Mutating a nanobody against a putative cytotoxic protein from Oxalobacteraceae

The target was a putative cytotoxic protein from Oxalobacteraceae, or possibly one domain of it. Its site combined loops, a short helical stretch and exposed strand residues.

Target sequence: MVQIPKPVPSFLDSCDKIKVQGAQQVWASRDRNNYYTWDSLHGEIEGFDKRGRHLGAFHAQSGEQTKEAVKGRKINV

Starting nanobody, numbered sequentially along the chain: QVQLQESGGGLVQPGGSLRLSCAASGTISDDKPYGWYRQAPGKERELVASIFGPDSTIYAESVEGRFTISRDNVKNTLYLQMNSLKPEDTAMYYCRDNFRGSWGQGTQVTVSS

In silico complex, binder last:
Amino acid sequence: MVQIPKPVPSFLDSCDKIKVQGAQQVWASRDRNNYYTWDSLHGEIEGFDKRGRHLGAFHAQSGEQTKEAVKGRKINV
Amino acid sequence: QVQLQESGGGLVQPGGSLRLSCAASGTISDDKPYGWYRQAPGKERELVASIFGPDSTIYAESVEGRFTISRDNVKNTLYLQMNSLKPEDTAMYYCRDNFRGSWGQGTQVTVSS
């Protein structure tokens, strides 16, 4: 299985690293309204709202949404 | 959530310049990606430029070298400087928080030959 590395630069570079959950690093916006993880399988950012609810997948550099939110998908924040 | 409002469009001759502005109701920050999009009649909306991180940018190939996206965190404003305009640049232009932004009304740019 080939994993896709997080690109540099990306908008995550200006976010805070806040914790590791499972095997995944979690980033947060500085205002803590959003959280992110890197999906190395598909090469995209998973976005979450302030309560950890999934918002979809996003292109790492442009920030464009590439996949819709999956209902019920969450992270602990 | 930041709301964004476009302005600065107009009628310009080929080879001319315009600067579009995008006023934010809240703080524009470098931990979010912002972009300018355009939509010409009969065509799909396309990303023109994106700014992310402290100073990283991406441009559509058709505008690279002619357009410059920038951000003024003091004024909470996003800009698109458009130089060497061509008739093919005629479109409605939109700014957006690419992550979660909704679309505004846009500002019309018309480049007449």
């Amino acid at each position: 299985m080939v994993q896709i590395p997080k690109p540099v630069p990306s908008f995550l570079d200006s976010c805070d690293k806040i914790k590791v959950q499972g095997a995944q690093q979690v980033w947060a916006s500085r205002d803590r309204n959003n959280y992110y993880t890197w999906d190395s399988l598909h090469g995209e950012i998973e976005g979450f709202d302030k309560r950890g609810r999934h918002l979809g997948a996003f292109h790492a550099q442009s920030g464009e949404q590439t996949k819709e939110a999956v209902k019920g998908r969450k992270i602990n924040v | 959530q930041v709301q964004l409002q476009e302005s600065g469009g107009g009628l310009v001759q080929p080879g001319g310049s315009l600067r579009l502005s995008c006023a934010a109701s809240g703080t524009i920050s470098d931990d979010k990606p912002y972009g300018w999009y355009r939509q010409a009649p009969g065509k799909e909306r396309e990303l023109v430029a994106s700014i992310f991180g402290p100073d990283s940018t991406i441009y559509a190939e058709s505008v690279e070298g002619r357009f410059t996206i920038s951000r003024d965190n003091v004024k909470n404003t996003l800009y698109l400087q458009m130089n060497s305009l061509k008739p093919e640049d005629t479109a409605m232009y939109y700014c957006r928080d690419n992550f979660r932004g909704s679309w505004g009304q846009g500002t019309q740019v018309t480049v007449s030959s």

At the start, the binder's CDR1 lay against target Phe11, Ser14, Ser29 and Arg30, CDR2 met Pro9, Ser10, Gln61 and Ser62, and CDR3 reached Tyr36, Leu55 and Phe58. All structures and changes in binding described here were computed, and none was measured. Each trial was compared with the reference, meaning the best design up to that point. Mutated positions always belong to the binder.

1. For aspartate in place of Ser50, the predicted verdict was an impaired binder. This CDR2 serine had rested against target Ser62. The variant could not be placed reliably, but a charge pressed against that uncharged stretch of loop would plausibly be costly.

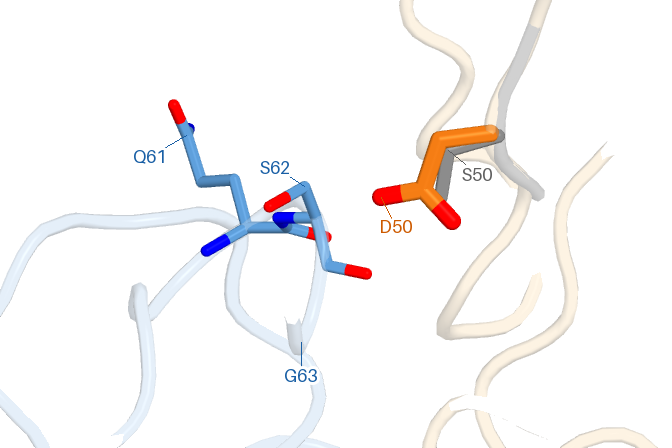
Aspartate in place of Ser50, overlaid on the earlier pose near target Gln61, Ser62 and Gly63, with the old side chain gray, the new one orange and target residues blue. Throughout, dashed lines are the polar contacts of just the one model drawn; a bond that most other predictions lack is treated as absent in the text.

2. With leucine in place of Phe52 and isoleucine in place of Ser56, the variant ranked far above the reference for predicted binding. Leu52 kept target Ser10 and Gln61, gave up Pro9, added Phe11 and Ser62, and made a backbone hydrogen bond to Ser14. Where serine had only grazed target Pro9, Ile56 covered Pro9, Asp13 and Ser14. Binder Lys32 and Ser50 gained hydrogen bonds, while binder Asp30 lost its salt bridge to target Arg30. The aliphatic pair probably fitted this surface more closely, though neither mutation could be credited alone. Both were carried forward.

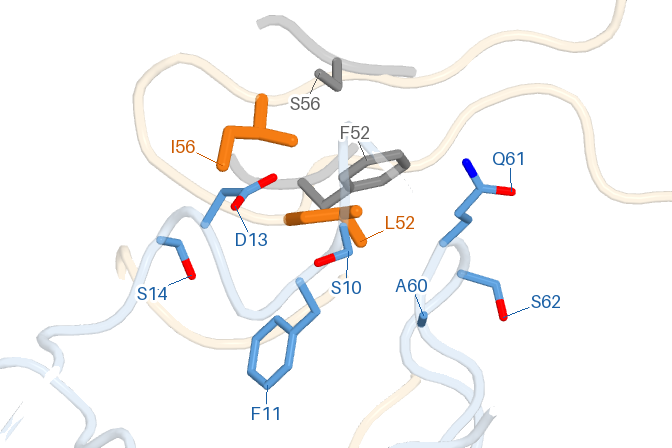
Leucine in place of Phe52 and isoleucine in place of Ser56, with target Ser10, Phe11, Asp13, Ser14, Gln61 and Ser62.

3. According to the model, lysine in place of Pro33 with tyrosine in place of Gly53 greatly decreased binding. Pro33 had sat against target Phe11 and Gly63, and Gly53 had just brushed Ser14. No dependable pose emerged. Either a charge beside a nonpolar ring or bulk at a glycine position might have been responsible.

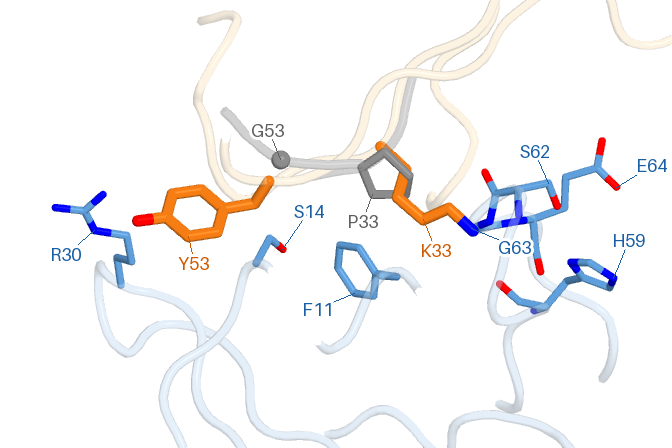
Lysine in place of Pro33 and tyrosine in place of Gly53, overlaid on the earlier pose near target Phe11, Ser14 and Gly63.

4. Put simply, arginine in place of Asp31 with glycine in place of Ser50 was predicted to make the binder stick much less tightly. Binder Asp31 had touched target Ser29 and bonded to the Arg30 backbone, while sitting near the target's own Asp31. Reversing the charge might have suited that neighbor, but glycine also removed the hydroxyl at position 50, which had bonded to the target Gln61 backbone. The pose was too uncertain to separate these effects.

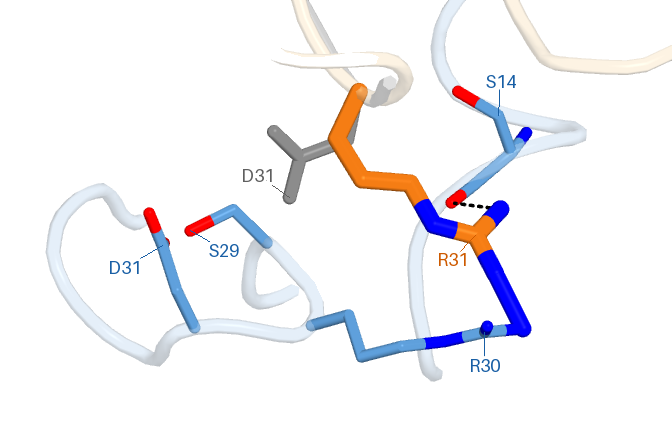
Arginine in place of Asp31, near target Ser29, Arg30 and Asp31.

5. Isoleucine in place of Asp31, together with phenylalanine in place of Leu52, received a computed verdict of severely impaired. Isoleucine offered no polar side chain to the target's Ser29–Asp31 loop, and phenylalanine undid part of trial 2. Without a trustworthy pose, either remained a suspect.

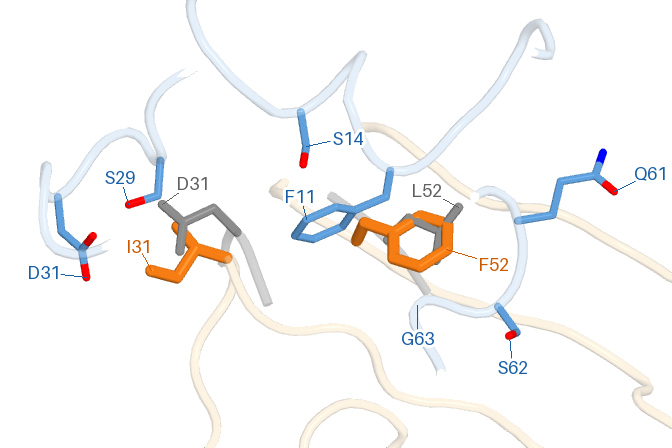
Isoleucine in place of Asp31 and phenylalanine in place of Leu52, with target Phe11, Ser29, Asp31, Gln61 and Ser62.

6. Benchmarked against the reference, glutamate in place of Phe99 ranked far lower for predicted binding. This CDR3 ring had nestled among target Asn34, Tyr36, Leu55 and Phe58. The model found no convincing placement, consistent with a largely hydrophobic patch being a poor home for a carboxylate.

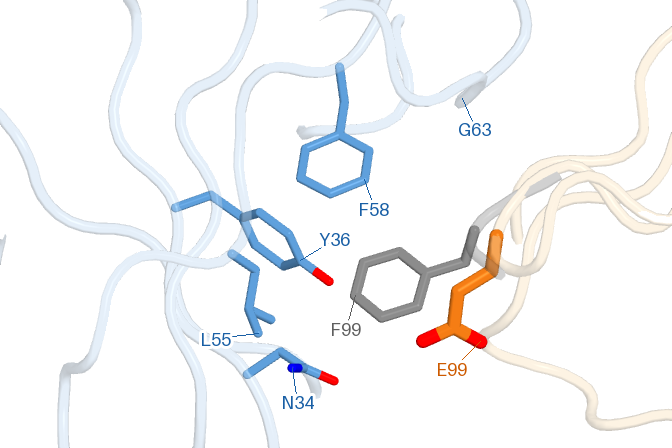
Glutamate in place of Phe99, with target Asn34, Tyr36, Leu55 and Phe58.

7. In the model, phenylalanine in place of Ile58 decreased binding. The CDR2 isoleucine had contacted target Pro9 and Gln61, whereas the ring met Ser62 and the pose shifted. New contacts formed, but the hydrogen bonds from binder Lys32 to target Asn34 and from framework Tyr37 to target Glu64 disappeared. The ring may have been too bulky for the earlier arrangement.

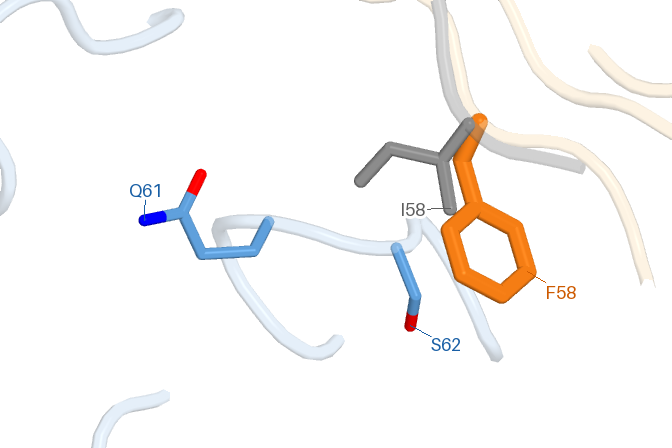
Phenylalanine in place of Ile58 near target Gln61 and Ser62, with the old binder overlaid on the new pose.

8. Threonine in place of Ile58 was expected to loosen the binder's grip considerably. It hydrogen-bonded to the target Gln61 backbone and touched Ser62, but left Pro9. Binder Asp30 regained its salt bridge, while binder Lys32 lost target Asn34 and binder Pro33 lost target Gly63. A nonpolar side chain seemed preferable here, although these mixed changes did not explain the size of the drop.

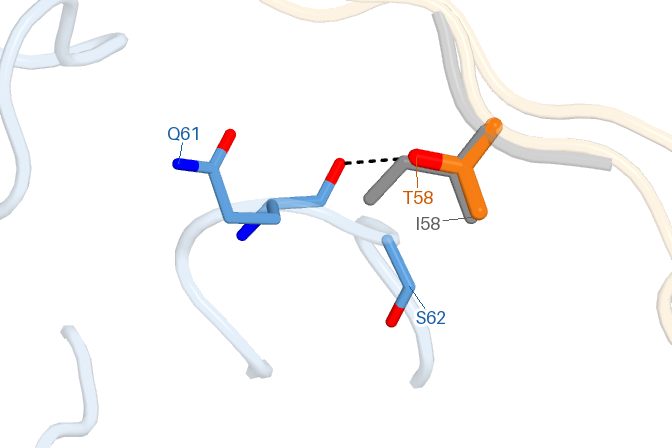
Threonine in place of Ile58 near target Gln61 and Ser62, with the old binder overlaid on the new pose.

9. The prediction for tyrosine in place of Phe99 was a poorer binder. Tyrosine hydrogen-bonded to target Asn34 but gave up the packing against Tyr36, Leu55 and Phe58, and binder Lys32 traded target Asn34 for a salt bridge with target Asp31. Satisfying the added hydroxyl apparently cost the ring its hydrophobic seat.

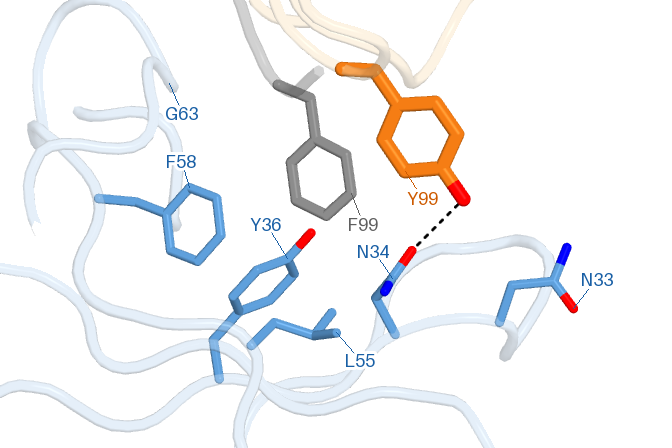
Tyrosine in place of Phe99, with target Asn34, Tyr36, Leu55 and Phe58.

10. The variant with threonine in place of Ile56 and isoleucine in place of Phe99 fell far below the reference in predicted binding. Thr56 kept target Pro9 but lost Asp13 and Ser14. Ile99 held target Tyr36 and Phe58 and reached Phe11, but lost Asn34 and Leu55. Binder Tyr37 also lost its bond to target Glu64. Both side chains had shrunk, so poorer filling at either position was a plausible cause.

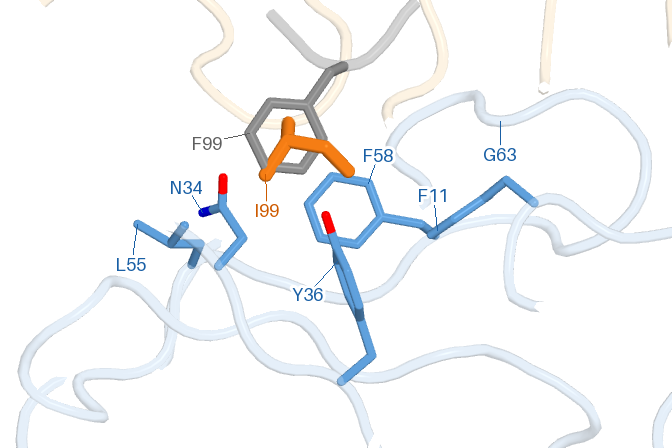
Isoleucine in place of Phe99, with target Phe11, Tyr36, Leu55 and Phe58.

11. According to the model, glutamate in place of Asp31 with tyrosine in place of Ile58 weakened binding. Glu31 moved its backbone-directed hydrogen bond from target Arg30 to target Asp31, yet still put one negative charge near another. Tyr58 kept target Gln61 but lost Pro9, and binder Phe99 slipped off target Tyr36. The aromatic ring echoed trial 7, though the pairing left the cause open.

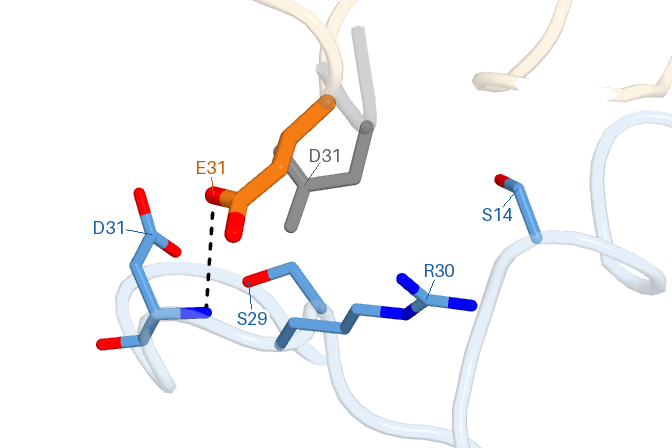
Glutamate in place of Asp31, near target Ser29, Arg30 and Asp31.

12. Put simply, asparagine in place of Asp31 was predicted to make the binder stick more tightly. It preserved the contact with target Ser29 and the bond to the Arg30 backbone, and now touched and hydrogen-bonded to target Asp31. A neutral amide of nearly the same shape had apparently turned repulsion into attraction, outweighing binder Phe99's lost contact with target Asn34. This variant became the reference.

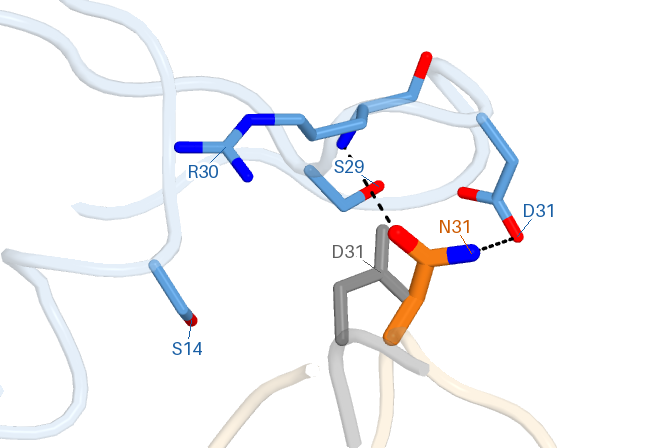
Asparagine in place of Asp31, near target Ser29, Arg30 and Asp31.

13. For tyrosine in place of Pro54, the computed verdict was a much weaker binder. The CDR2 proline had only skimmed target Ser14 and Arg30, while tyrosine pressed against both and hydrogen-bonded to Arg30. However, binder Asn31 lost its bond to the target Arg30 backbone, and binder Leu52 lost its bond to target Ser14. Replacing the rigid proline seemed to disturb neighboring contacts worth more than the new ones.

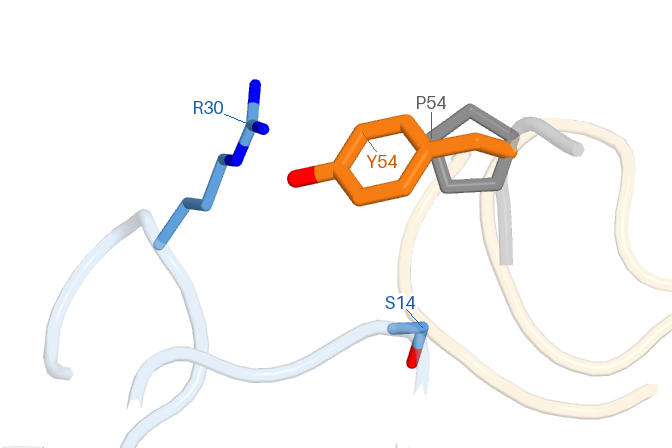
Tyrosine in place of Pro54, beside target Ser14 and Arg30.

14. Phenylalanine in place of Asn31 with isoleucine in place of Gly53 ranked far beneath the reference for predicted binding. The ring could not reproduce the amide's hydrogen bonding to the target loop, and isoleucine added bulk near target Ser14. Either could have mattered, as the model settled on no credible pose.

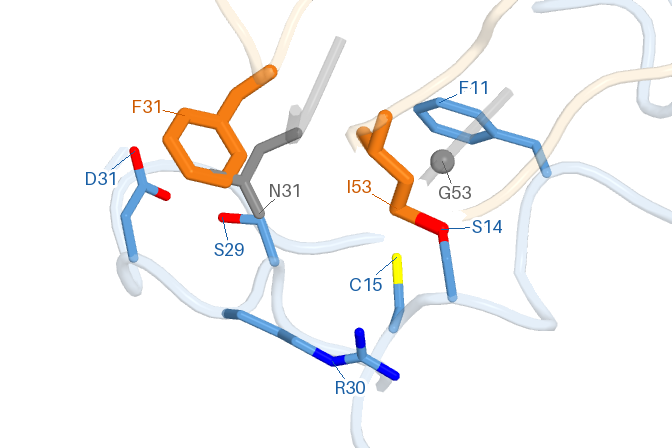
Phenylalanine in place of Asn31 and isoleucine in place of Gly53, with target Ser14, Ser29, Arg30 and Asp31.

15. In the model, asparagine in place of Pro54 with phenylalanine in place of Arg96 sharply reduced binding. Arg96 in CDR3 had formed a salt bridge with target Glu64, which phenylalanine could not make. Losing the proline may also have loosened CDR2, but the placement was too doubtful to tell.

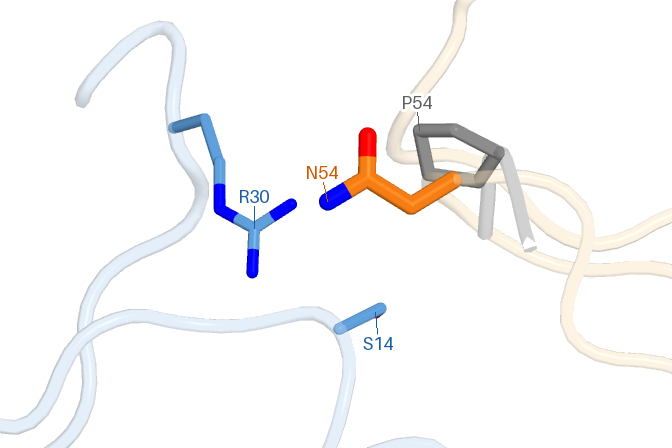
Asparagine in place of Pro54, overlaid on the earlier pose near target Ser14 and Arg30.

16. With arginine in place of Leu52 and valine in place of Ile58, the binder was expected to hold on far less tightly. No reliable pose was obtained. Valine only trimmed the side chain facing target Pro9 and Gln61, whereas arginine brought a long, charged group to leucine's spot between Phe11 and Ser62, making it the likelier problem.

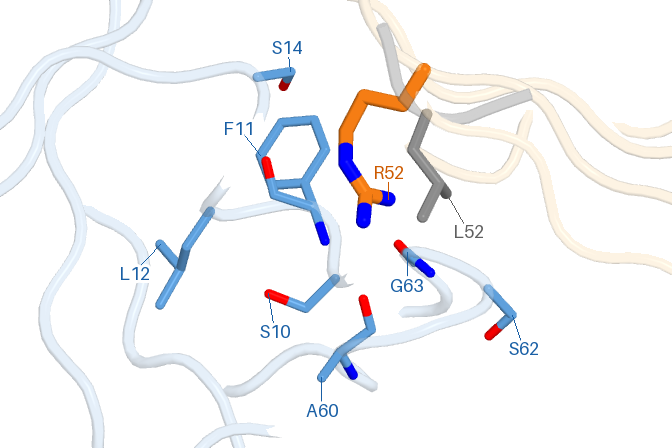
Arginine in place of Leu52, overlaid on the earlier pose near target Ser10, Phe11, Ser14 and Ser62.

17. The predicted verdict on histidine in place of Ser50 was a badly impaired binder. Serine's hydroxyl had bonded to the target Gln61 backbone, and the variant could not be positioned with confidence. Together with trial 1, this suggested room for only a small, neutral group.

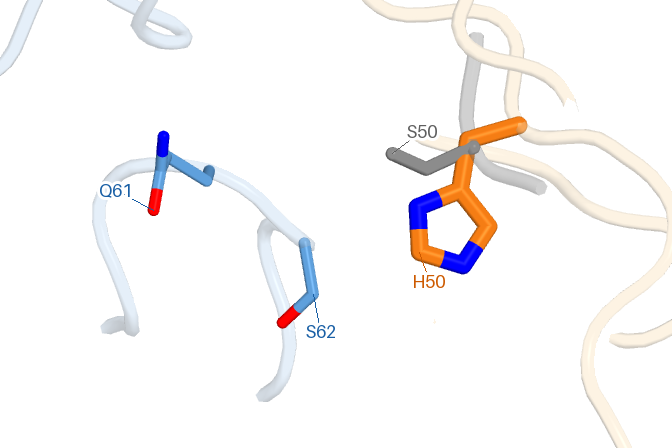
Histidine in place of Ser50, beside target Gln61 and Ser62.

18. Benchmarked against the reference, tyrosine in place of Lys32 with valine in place of Ile58 ranked higher for predicted binding. Tyr32 in CDR1 retained the hydrogen bond to target Asn34, Val58 only lightly touched target Pro9 and Gln61, and binder Asn31 gained a bond to the target Asp31 backbone. A less flexible residue at 32 may have steadied the loop, but neither mutation was tested alone. Both were kept, and valine's acceptance supported the suspicion of arginine in trial 16.

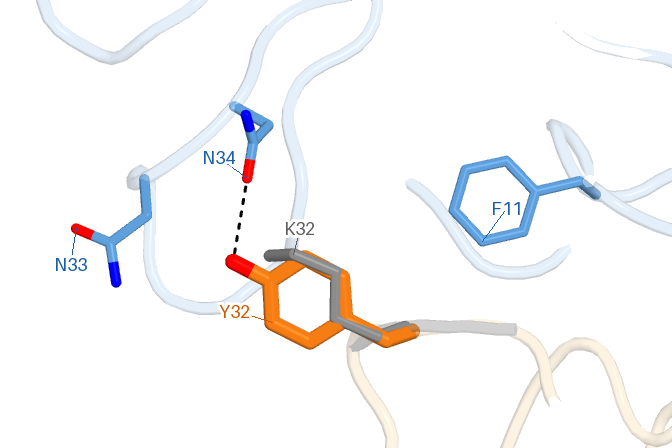
Tyrosine in place of Lys32, with target Phe11, Asn33 and Asn34.

19. According to the model, valine in place of Ser50 with asparagine in place of Gly53 greatly decreased binding. Val50 touched target Ser62 but lost the bond to the Gln61 backbone. Asn53 settled against target Ser14, while binder Leu52 and Ile56 lost their hold on that residue. Both the missing hydroxyl and crowding around Ser14 were plausible causes.

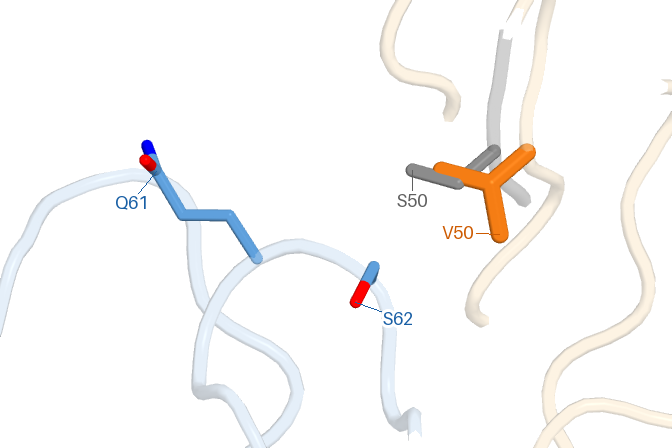
Valine in place of Ser50, beside target Gln61 and Ser62.

The best design came from trial 18 and carried Asn31, Tyr32, Leu52, Ile56 and Val58. It was predicted to bind far better than the starting nanobody, with a confidently modelled interface.

Final sequence: QVQLQESGGGLVQPGGSLRLSCAASGTISDNYPYGWYRQAPGKERELVASILGPDITVYAESVEGRFTISRDNVKNTLYLQMNSLKPEDTAMYYCRDNFRGSWGQGTQVTVSS

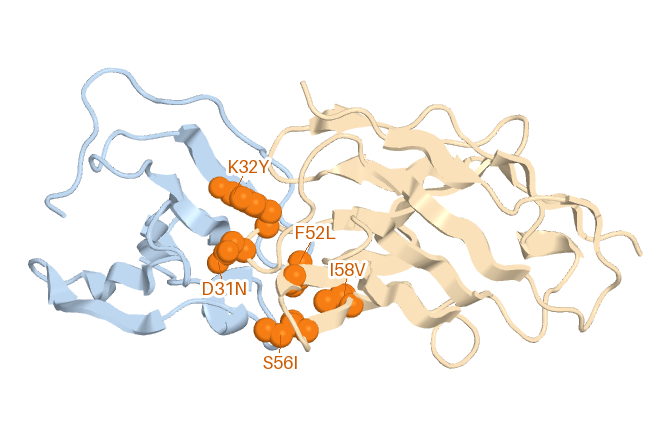
The final complex, with the target pale blue, the binder pale orange and side chains that differ from the start as orange spheres.

For this target, the predictions favored aliphatic residues in CDR2: Leu52 between target Phe11 and Ser62, Ile56 over target Pro9, Asp13 and Ser14, and isoleucine or valine at 58. They favored phenylalanine at 99 against target Tyr36, Leu55 and Phe58, where even tyrosine fared worse. Polar positions needed well-matched partners: neutral Asn31 facing target Asp31, a hydrogen-bonding residue such as Tyr32 facing target Asn34, and small Ser50 at the target Gln61 backbone. Binder Tyr37 and Arg96 held target Glu64, and binder Asn98 bonded to the target Ser62 backbone.

The predictions argued against an acid at 31, charge or bulk at 50, charge at 99, and aromatic or polar residues at 58. Charge at 52 and replacement of Pro33, Gly53 or Pro54 also looked unfavorable, though mostly on evidence from paired mutations. A new hydrogen bond did not pay when it came at the expense of established contacts.